The target was the Hpt domain-containing protein from Shewanella: MEHYQQFLDTLDNDTDMVDIILNMYKEEHGEDIIKIKSSYADKNLDELFHVSHSLKGVISNFFEQEICDLLENIETSSKSGEVPPSEVIDTVCHKIEGLNQQIDKILMS

The starting antibody Fv, numbered sequentially along each chain, was: VH: EVQLVESGGSVVQPGRALRLSCAASGITSNTPNMYWVRQAPGKGLEWLGVIIPYRGVTYYADSVKGRFTISRDNSKNTLYLQMNSLRIEDTAVYYCAKNNNESLFGGYGMAVWGQGTTVTVSS VL: QSVLTQPRSVSGSPGQSVTISCTGTSSNNGFYDYVSWYQQHPGKAPKFMIYDNSTRPSGVPDRFSGSKSGNTASLIISGLQAEDEADYYCSSDAGFFHLVFGGGTQLTVL

The two are predicted to dock like this:
């Protein structure tokens, strides 16, 4: 999380609550890269919309604006019946992978 | 169809305790996030707190933190609000509500509301 | 601490459109980004009208619509009817689990 201190500040430095939130994120969204890739491969725009919309709602509270902008692109394209560009899918999945690795490091410390 | 029914509202003196119940029916899958909201006479809606399915974690508004406790009995599909050290300003209609989706984070608004139960704190 | 500001009252005539504003919403930090709207008739529980800024739950008439621009969310009621006379509340997240309500707006249909 490149904005971890900003996130921590919104929780009044409550590290127990950070642990709870990050574990909840892993439980609910830990497989979202797989869901995004498979939904894109299947051209399942309904699923692609729902995954991107749900994930954006959580990640916005991590202050990861670049990921949120990419998810909004996917969300908007999917809702309008348009397949998102493969570059957007690849880029967002790469950035989410990096975010998830940083979250794992935070939870192990 | 989800339905919520509050009960336990009464007239009590300041400093006393009271427990409210919210019986839920029609919940068929995950245990949802459940909320308590109150409305003082002639006033707006005030969010009081939430219980979430993840480890039964609770979060409270500053106005009631330390005095009110939210709990849930999943075997009875019942939500509780334990109110201690009641004050005159706690006089309100108390509502329970559930969120719109099955996300652990909640969100998407409070889709289902009970009809409310009235608590009056008077000396 | 209410951080959502609504006008105290608005009015309109049958068949007109009215807009109820909710100011203090934000898109900068994740909080206050998604607004929901509730209708409350006297003596009744609030009714779920709009969520995610603009989505109508099943059963809500399409003359109710919502939008958000910058720090301001709007509930728009077109084709105003007598039964629309009620109090209206906006709500938004104020943290992961914390919600806040606006102060409420009394709509009068004249």

All structures and outcomes here were computed rather than measured, with binding judged from the interfaces of predicted complexes.

The first mutant was heavy Y54->D + light N29->R + light F31->V + light F96->H. Heavy Y54 had rested on target I20 and M24, light N29 on target F63, and light F31 on target N61, while light F96 reached target F7, I21, N61 and F62. Applied to this binder, the swaps were predicted to be highly detrimental. No reliable pose emerged, perhaps because three aromatic contacts changed at once.

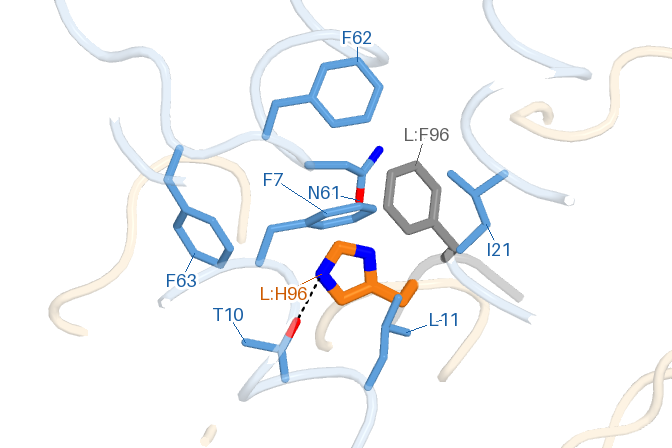
Light F96->H near target F7, I21, N61 and F62, with the old side chain gray, the new one orange and the target's residues blue. The close-ups each come from a single predicted structure, whose polar contacts are dashed; the text counts only contacts that most of the models share.

Next came heavy Y54->L + V57->I + S103->G + Y108->F. Like heavy Y54, heavy V57 had touched target I20; heavy S103 hydrogen-bonded to target E28, and heavy Y108 lay against target H53. Once these were adopted, the modelled binder held on far more loosely, with no dependable placement. Glycine cannot offer serine's hydroxyl, though any of the swaps could have contributed.

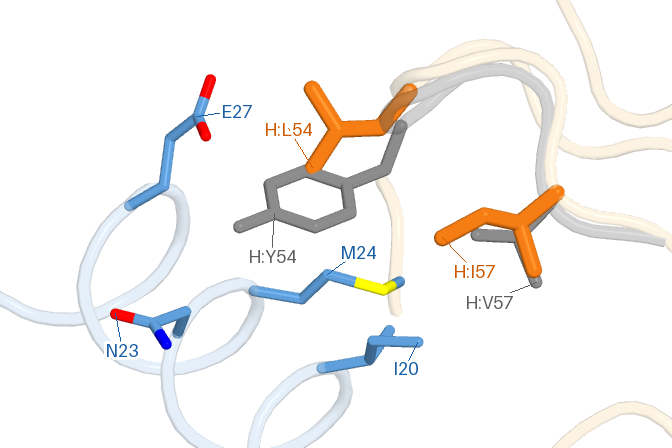
Heavy Y54->L + V57->I, overlaid on the earlier pose, near target I20 and M24.

Heavy Y108->R + light D52->N changed two neighbors of target H53, the tyrosine packed against it and the aspartate hydrogen-bonded to it. If the binder took both, the prediction said, its complex would form much less readily. The pose became uncertain; possibly the shift toward positive charge suited this histidine poorly.

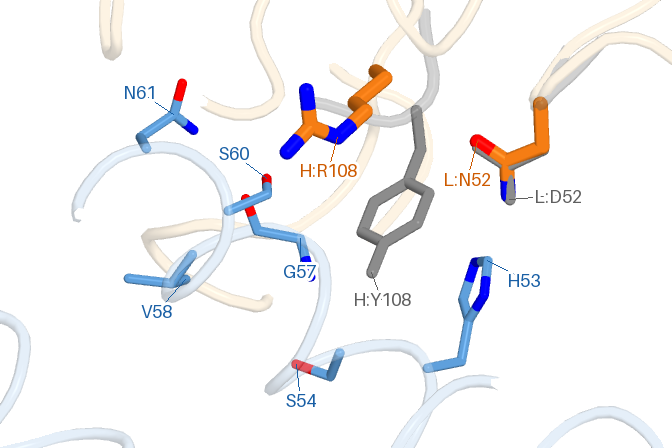
Heavy Y108->R + light D52->N, overlaid on the earlier pose, near target H53 and S54.

Heavy Y54->H + light Y34->M replaced the tyrosine on target I20 and M24 and another that hydrogen-bonded to target K56. The pair was expected to weaken binding greatly. With no trustworthy pose to inspect, the cause stayed open.

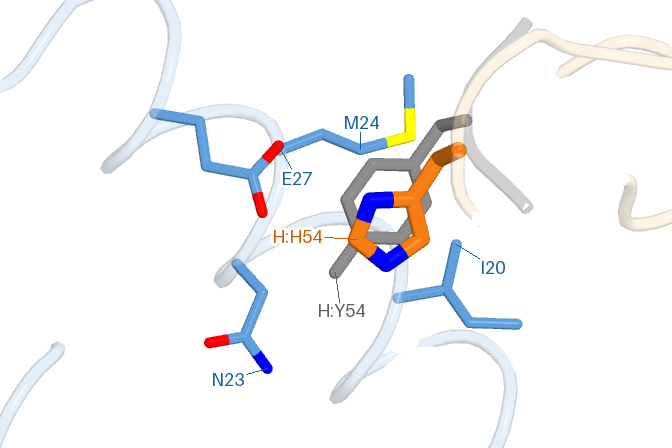
Heavy Y54->H near target I20 and M24.

In heavy S29->I + light D33->N + light Y34->N, only the tyrosine had a steady partner, target K56. What this mutant produced was tighter predicted binding, and it became the running best. Light N33 hydrogen-bonded to target S60, light N34 just grazed target H53, and heavy I29 made no lasting contact. The new hydrogen bond may have helped, and the tyrosine's was evidently dispensable.

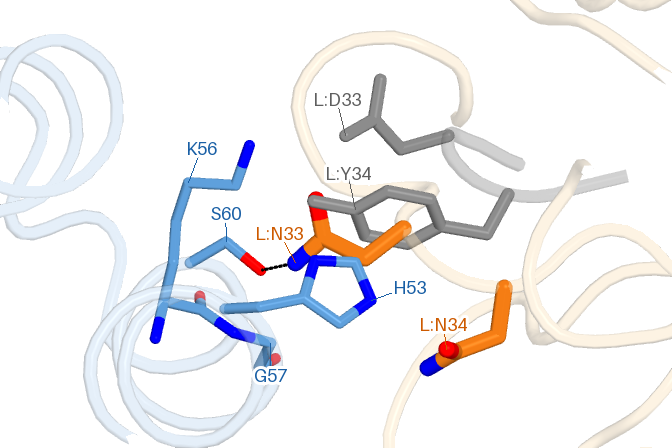
Light Y34->N + D33->N near target H53, K56 and S60.

Heavy G107->Y + light H98->R altered two positions with no regular hold on the target. With these swapped in, the design ended up a weaker predicted binder than the running best. Neither new side chain found a partner. Heavy F105 gained target I21 while light F96 lost target V58, but the contacts offered no clear explanation.

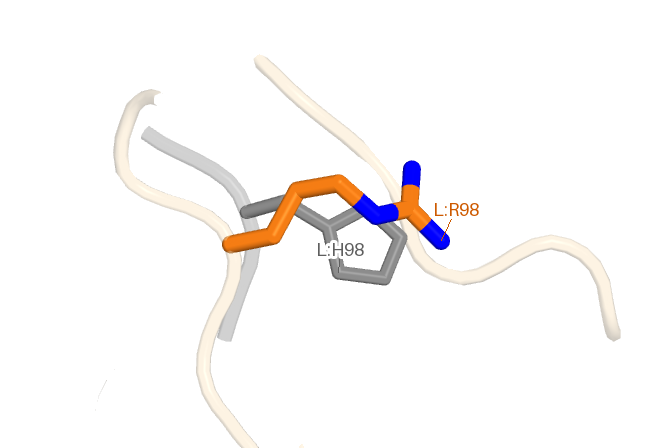
Light H98->R, with no target residue close enough to draw.

Then came heavy Y54->S + heavy S103->G + light G95->E + light F97->L. Heavy Y54 had covered target I20 and M24, heavy S103 had bonded to target E28, light G95 had brushed target N61, and light F97 had met target I21 and M24. Applied to the running best, the set was predicted to be detrimental. Heavy S54 and light L97 lost touch, heavy G103 gave up the hydrogen bond, and light E95 skimmed target T10. The binder shifted, and new contacts elsewhere, including heavy Y59 on target L11, apparently did not repay the lost packing.

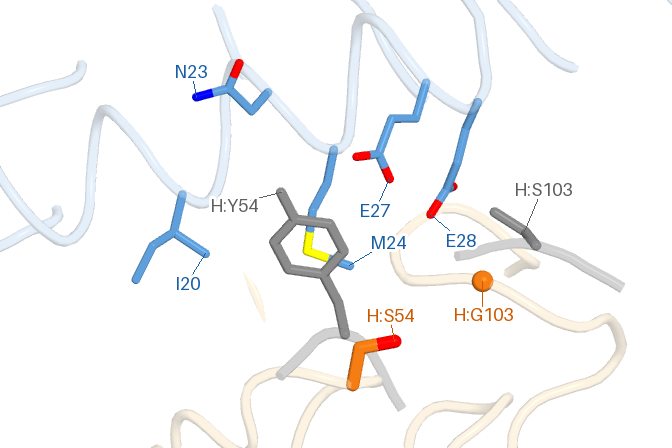
Heavy Y54->S + S103->G near target I20, M24 and E28.

Heavy Y54->K + heavy L104->N + heavy F105->T + light D93->G again removed the tyrosine on target I20 and M24. Heavy L104 had leaned on target E27 and E28, with a backbone hydrogen bond to the latter, and heavy F105 on target M24, Y25 and V58; light D93 hardly reached target N61. Once this mutant was adopted, computed binding was far looser and the pose unresolved. Polar side chains were probably a poor match for the largely hydrophobic patch.

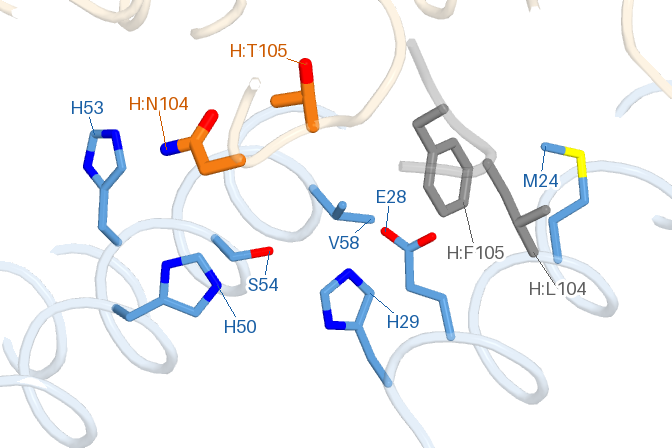
Heavy F105->T + L104->N, overlaid on the earlier pose, near target M24, E28 and V58.

Heavy S103->K + light N34->T + light D52->F replaced the hydrogen-bond partners of target E28 and H53, plus an asparagine at the edge of that histidine. If the binder underwent these swaps, its complex was predicted to form far less readily. No convincing pose remained. Lysine could in principle pair with glutamate, but may have been too long here.

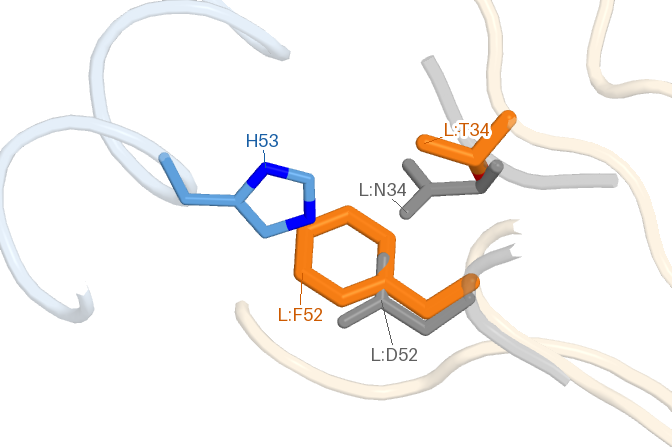
Light D52->F + N34->T, overlaid on the earlier pose, near target H53.

Heavy Y54->F + heavy F105->K + light D52->G involved the tyrosine on target I20 and M24, the ring on target M24, Y25 and V58, and the aspartate on target H53. This was expected to weaken binding severely, and no pose was credible. Burying lysine in a greasy patch seemed a likely cost, though it was not tested alone.

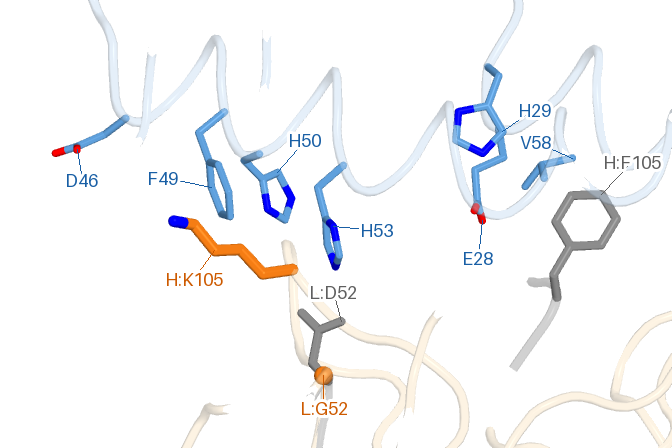
Heavy F105->K + light D52->G, overlaid on the earlier pose, near target E28, H53 and V58.

The next mutant was heavy I52->V + heavy Y54->L + heavy Y59->K + light D52->F. Heavy I52 and Y54 had shared target M24, the latter also reaching target I20; heavy Y59 had grazed target T10 and M17, and light D52 had bonded to target H53. What it produced was weaker predicted binding. Heavy V52 and L54 scarcely reached target M24, and heavy K59 found no partner. Light F52 packed against target H53 and S54 without the hydrogen bond, and heavy R55 picked up target I20. Thinner packing and the missing bond plausibly outweighed those gains.

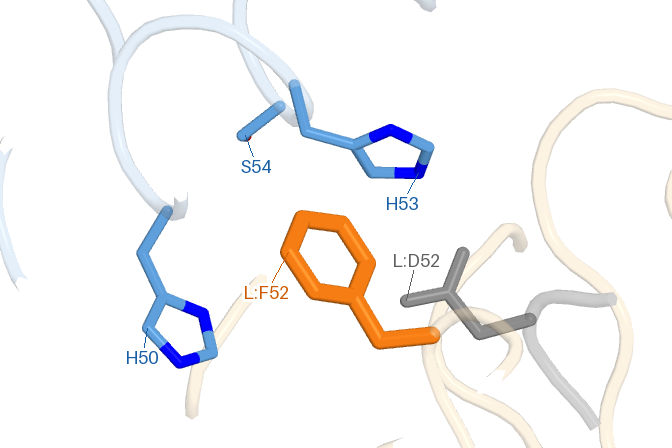
Light D52->F near target H50, H53 and S54.

Light N28->D + F96->M paired a position clear of the target with the ring touching target F7, I21, V58, N61 and F62. With both swapped in, the design ended up a much weaker binder in the model. Light D28 stayed out of contact. Light M96 kept only target I21 and N61, adding a backbone hydrogen bond to the latter. Lost packing may have mattered in this setting, but so might the added charge.

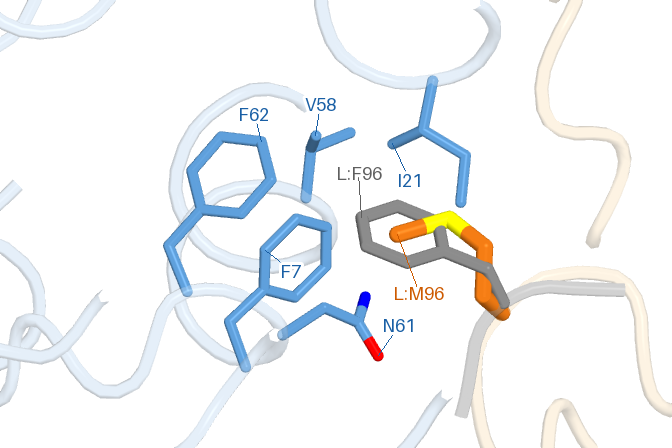
Light F96->M near target F7, I21, V58, N61 and F62.

Heavy S103->R + light D52->Y returned to the hydrogen bonds with target E28 and H53. Applied to the running best, the pair was predicted to be strongly detrimental, leaving no reliable pose. Both replacements were bulky, so crowding was one possibility.

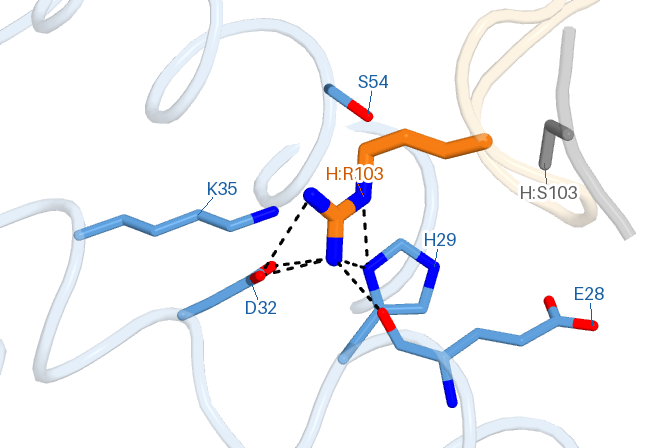
Heavy S103->R near target E28, H29 and D32.

Heavy G107->Y + light G95->E + light F96->M + light H98->R combined previously tried swaps. Light F96 had made its broad contact around target I21 and N61, light G95 had brushed target N61, and the other two had no steady partner. Once this mutant was adopted, the modelled binder bound more tightly, making it the running best.

The pose shifted. Light R98 formed a salt bridge with target D12 and a hydrogen bond to the backbone of target T10, against which light E95 packed. Light M96 kept target I21 and N61, and heavy Y107 stayed out of contact. Heavy I52 moved from target M24 to M17, heavy R55 paired with target D14, and heavy Y59 met target L11, while heavy V57 left target I20 and heavy L104 left target E27. Every swap here had appeared in a losing mutant, so the gain probably depended on their combination, which brought arginines within reach of an acidic loop.

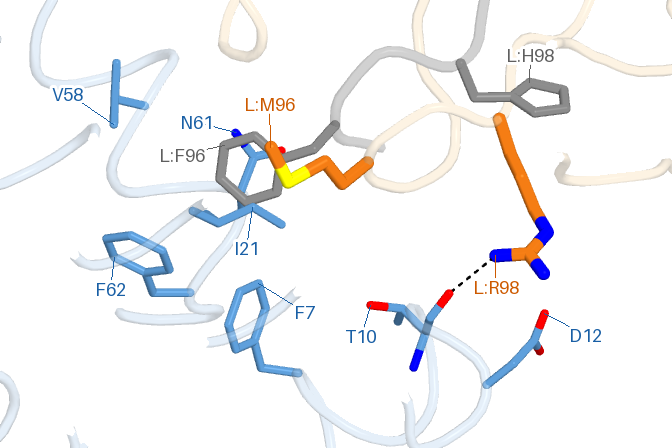
Light F96->M + H98->R near target T10, D12, I21 and N61.

In heavy V57->A + light N34->F, the valine had only skimmed target D14 and M17, and the asparagine had no steady contact. If the binder took both, its complex was predicted to form more readily, and this became the running best. Light F34 packed on target H53 and G57, where glycine's missing side chain likely left room for a ring. Heavy A57 still grazed target M17, heavy Y54 gained packing on it, and heavy R55 added a salt bridge with target D16. Either swap could have supplied the benefit.

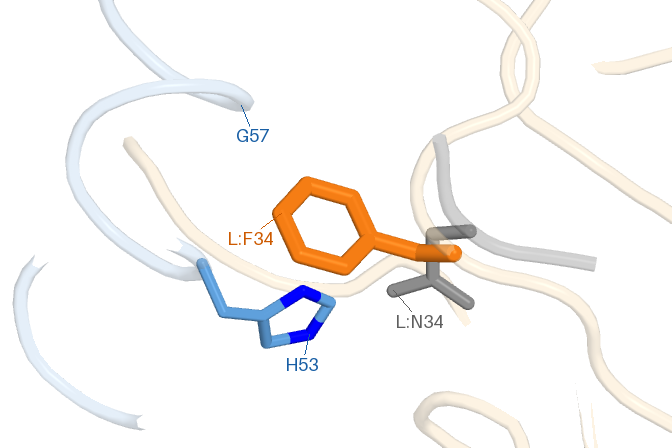
Light N34->F near target H53 and G57.

Light D52->S + M96->H replaced the hydrogen-bond partner of target H53 and the methionine on target I21 and N61. The pair was expected to weaken binding sharply, and no dependable pose emerged. Serine may have been too short, or histidine too polar beside target I21.

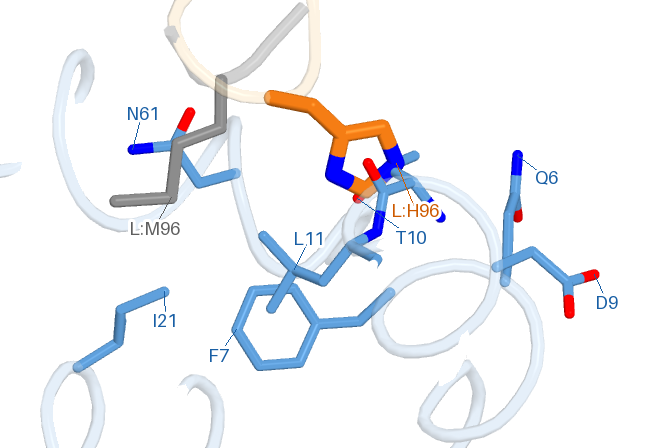
Light M96->H, overlaid on the earlier pose, near target F7, I21 and N61.

The overall best carried heavy S29->I + V57->A + G107->Y and light D33->N + Y34->F + G95->E + F96->M + H98->R. It had a confidently modelled interface and far better predicted binding than the start: VH: EVQLVESGGSVVQPGRALRLSCAASGITINTPNMYWVRQAPGKGLEWLGVIIPYRGATYYADSVKGRFTISRDNSKNTLYLQMNSLRIEDTAVYYCAKNNNESLFGYYGMAVWGQGTTVTVSS VL: QSVLTQPRSVSGSPGQSVTISCTGTSSNNGFYNFVSWYQQHPGKAPKFMIYDNSTRPSGVPDRFSGSKSGNTASLIISGLQAEDEADYYCSSDAEMFRLVFGGGTQLTVL

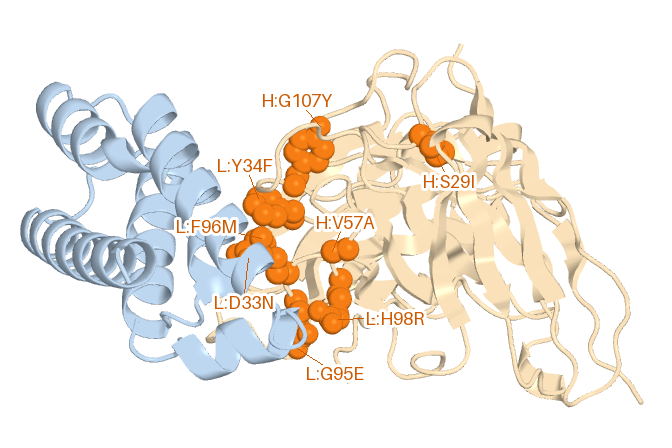
The final complex, target pale blue and binder pale orange, with side chains changed from the start as orange spheres.

What the predictions favored was hydrophobic cover for target L11, M17, I20, I21, M24, Y25 and V58, supplied by heavy I52, Y54, Y59, L104 and F105 and light M96 and F97. They also favored aromatic rings at light F31, on target S60, N61 and F63, and at light F34, on target H53 and G57.

Around that core, they favored compact hydrogen-bonding side chains: heavy S103 for target E28, light D52 for target H53, and light N33 for target K56 and S60. Positive charge suited the acidic stretch, where heavy R55 paired with target D14 and D16, heavy K65 with target D12, and light R98 held the backbone of target T10.

The changes to avoid were polar side chains in the hydrophobic core, including histidine at light 96, and replacement of heavy Y54, heavy S103 or light D52. Every mutant that altered one of those three was predicted to bind worse, although none was ever changed alone.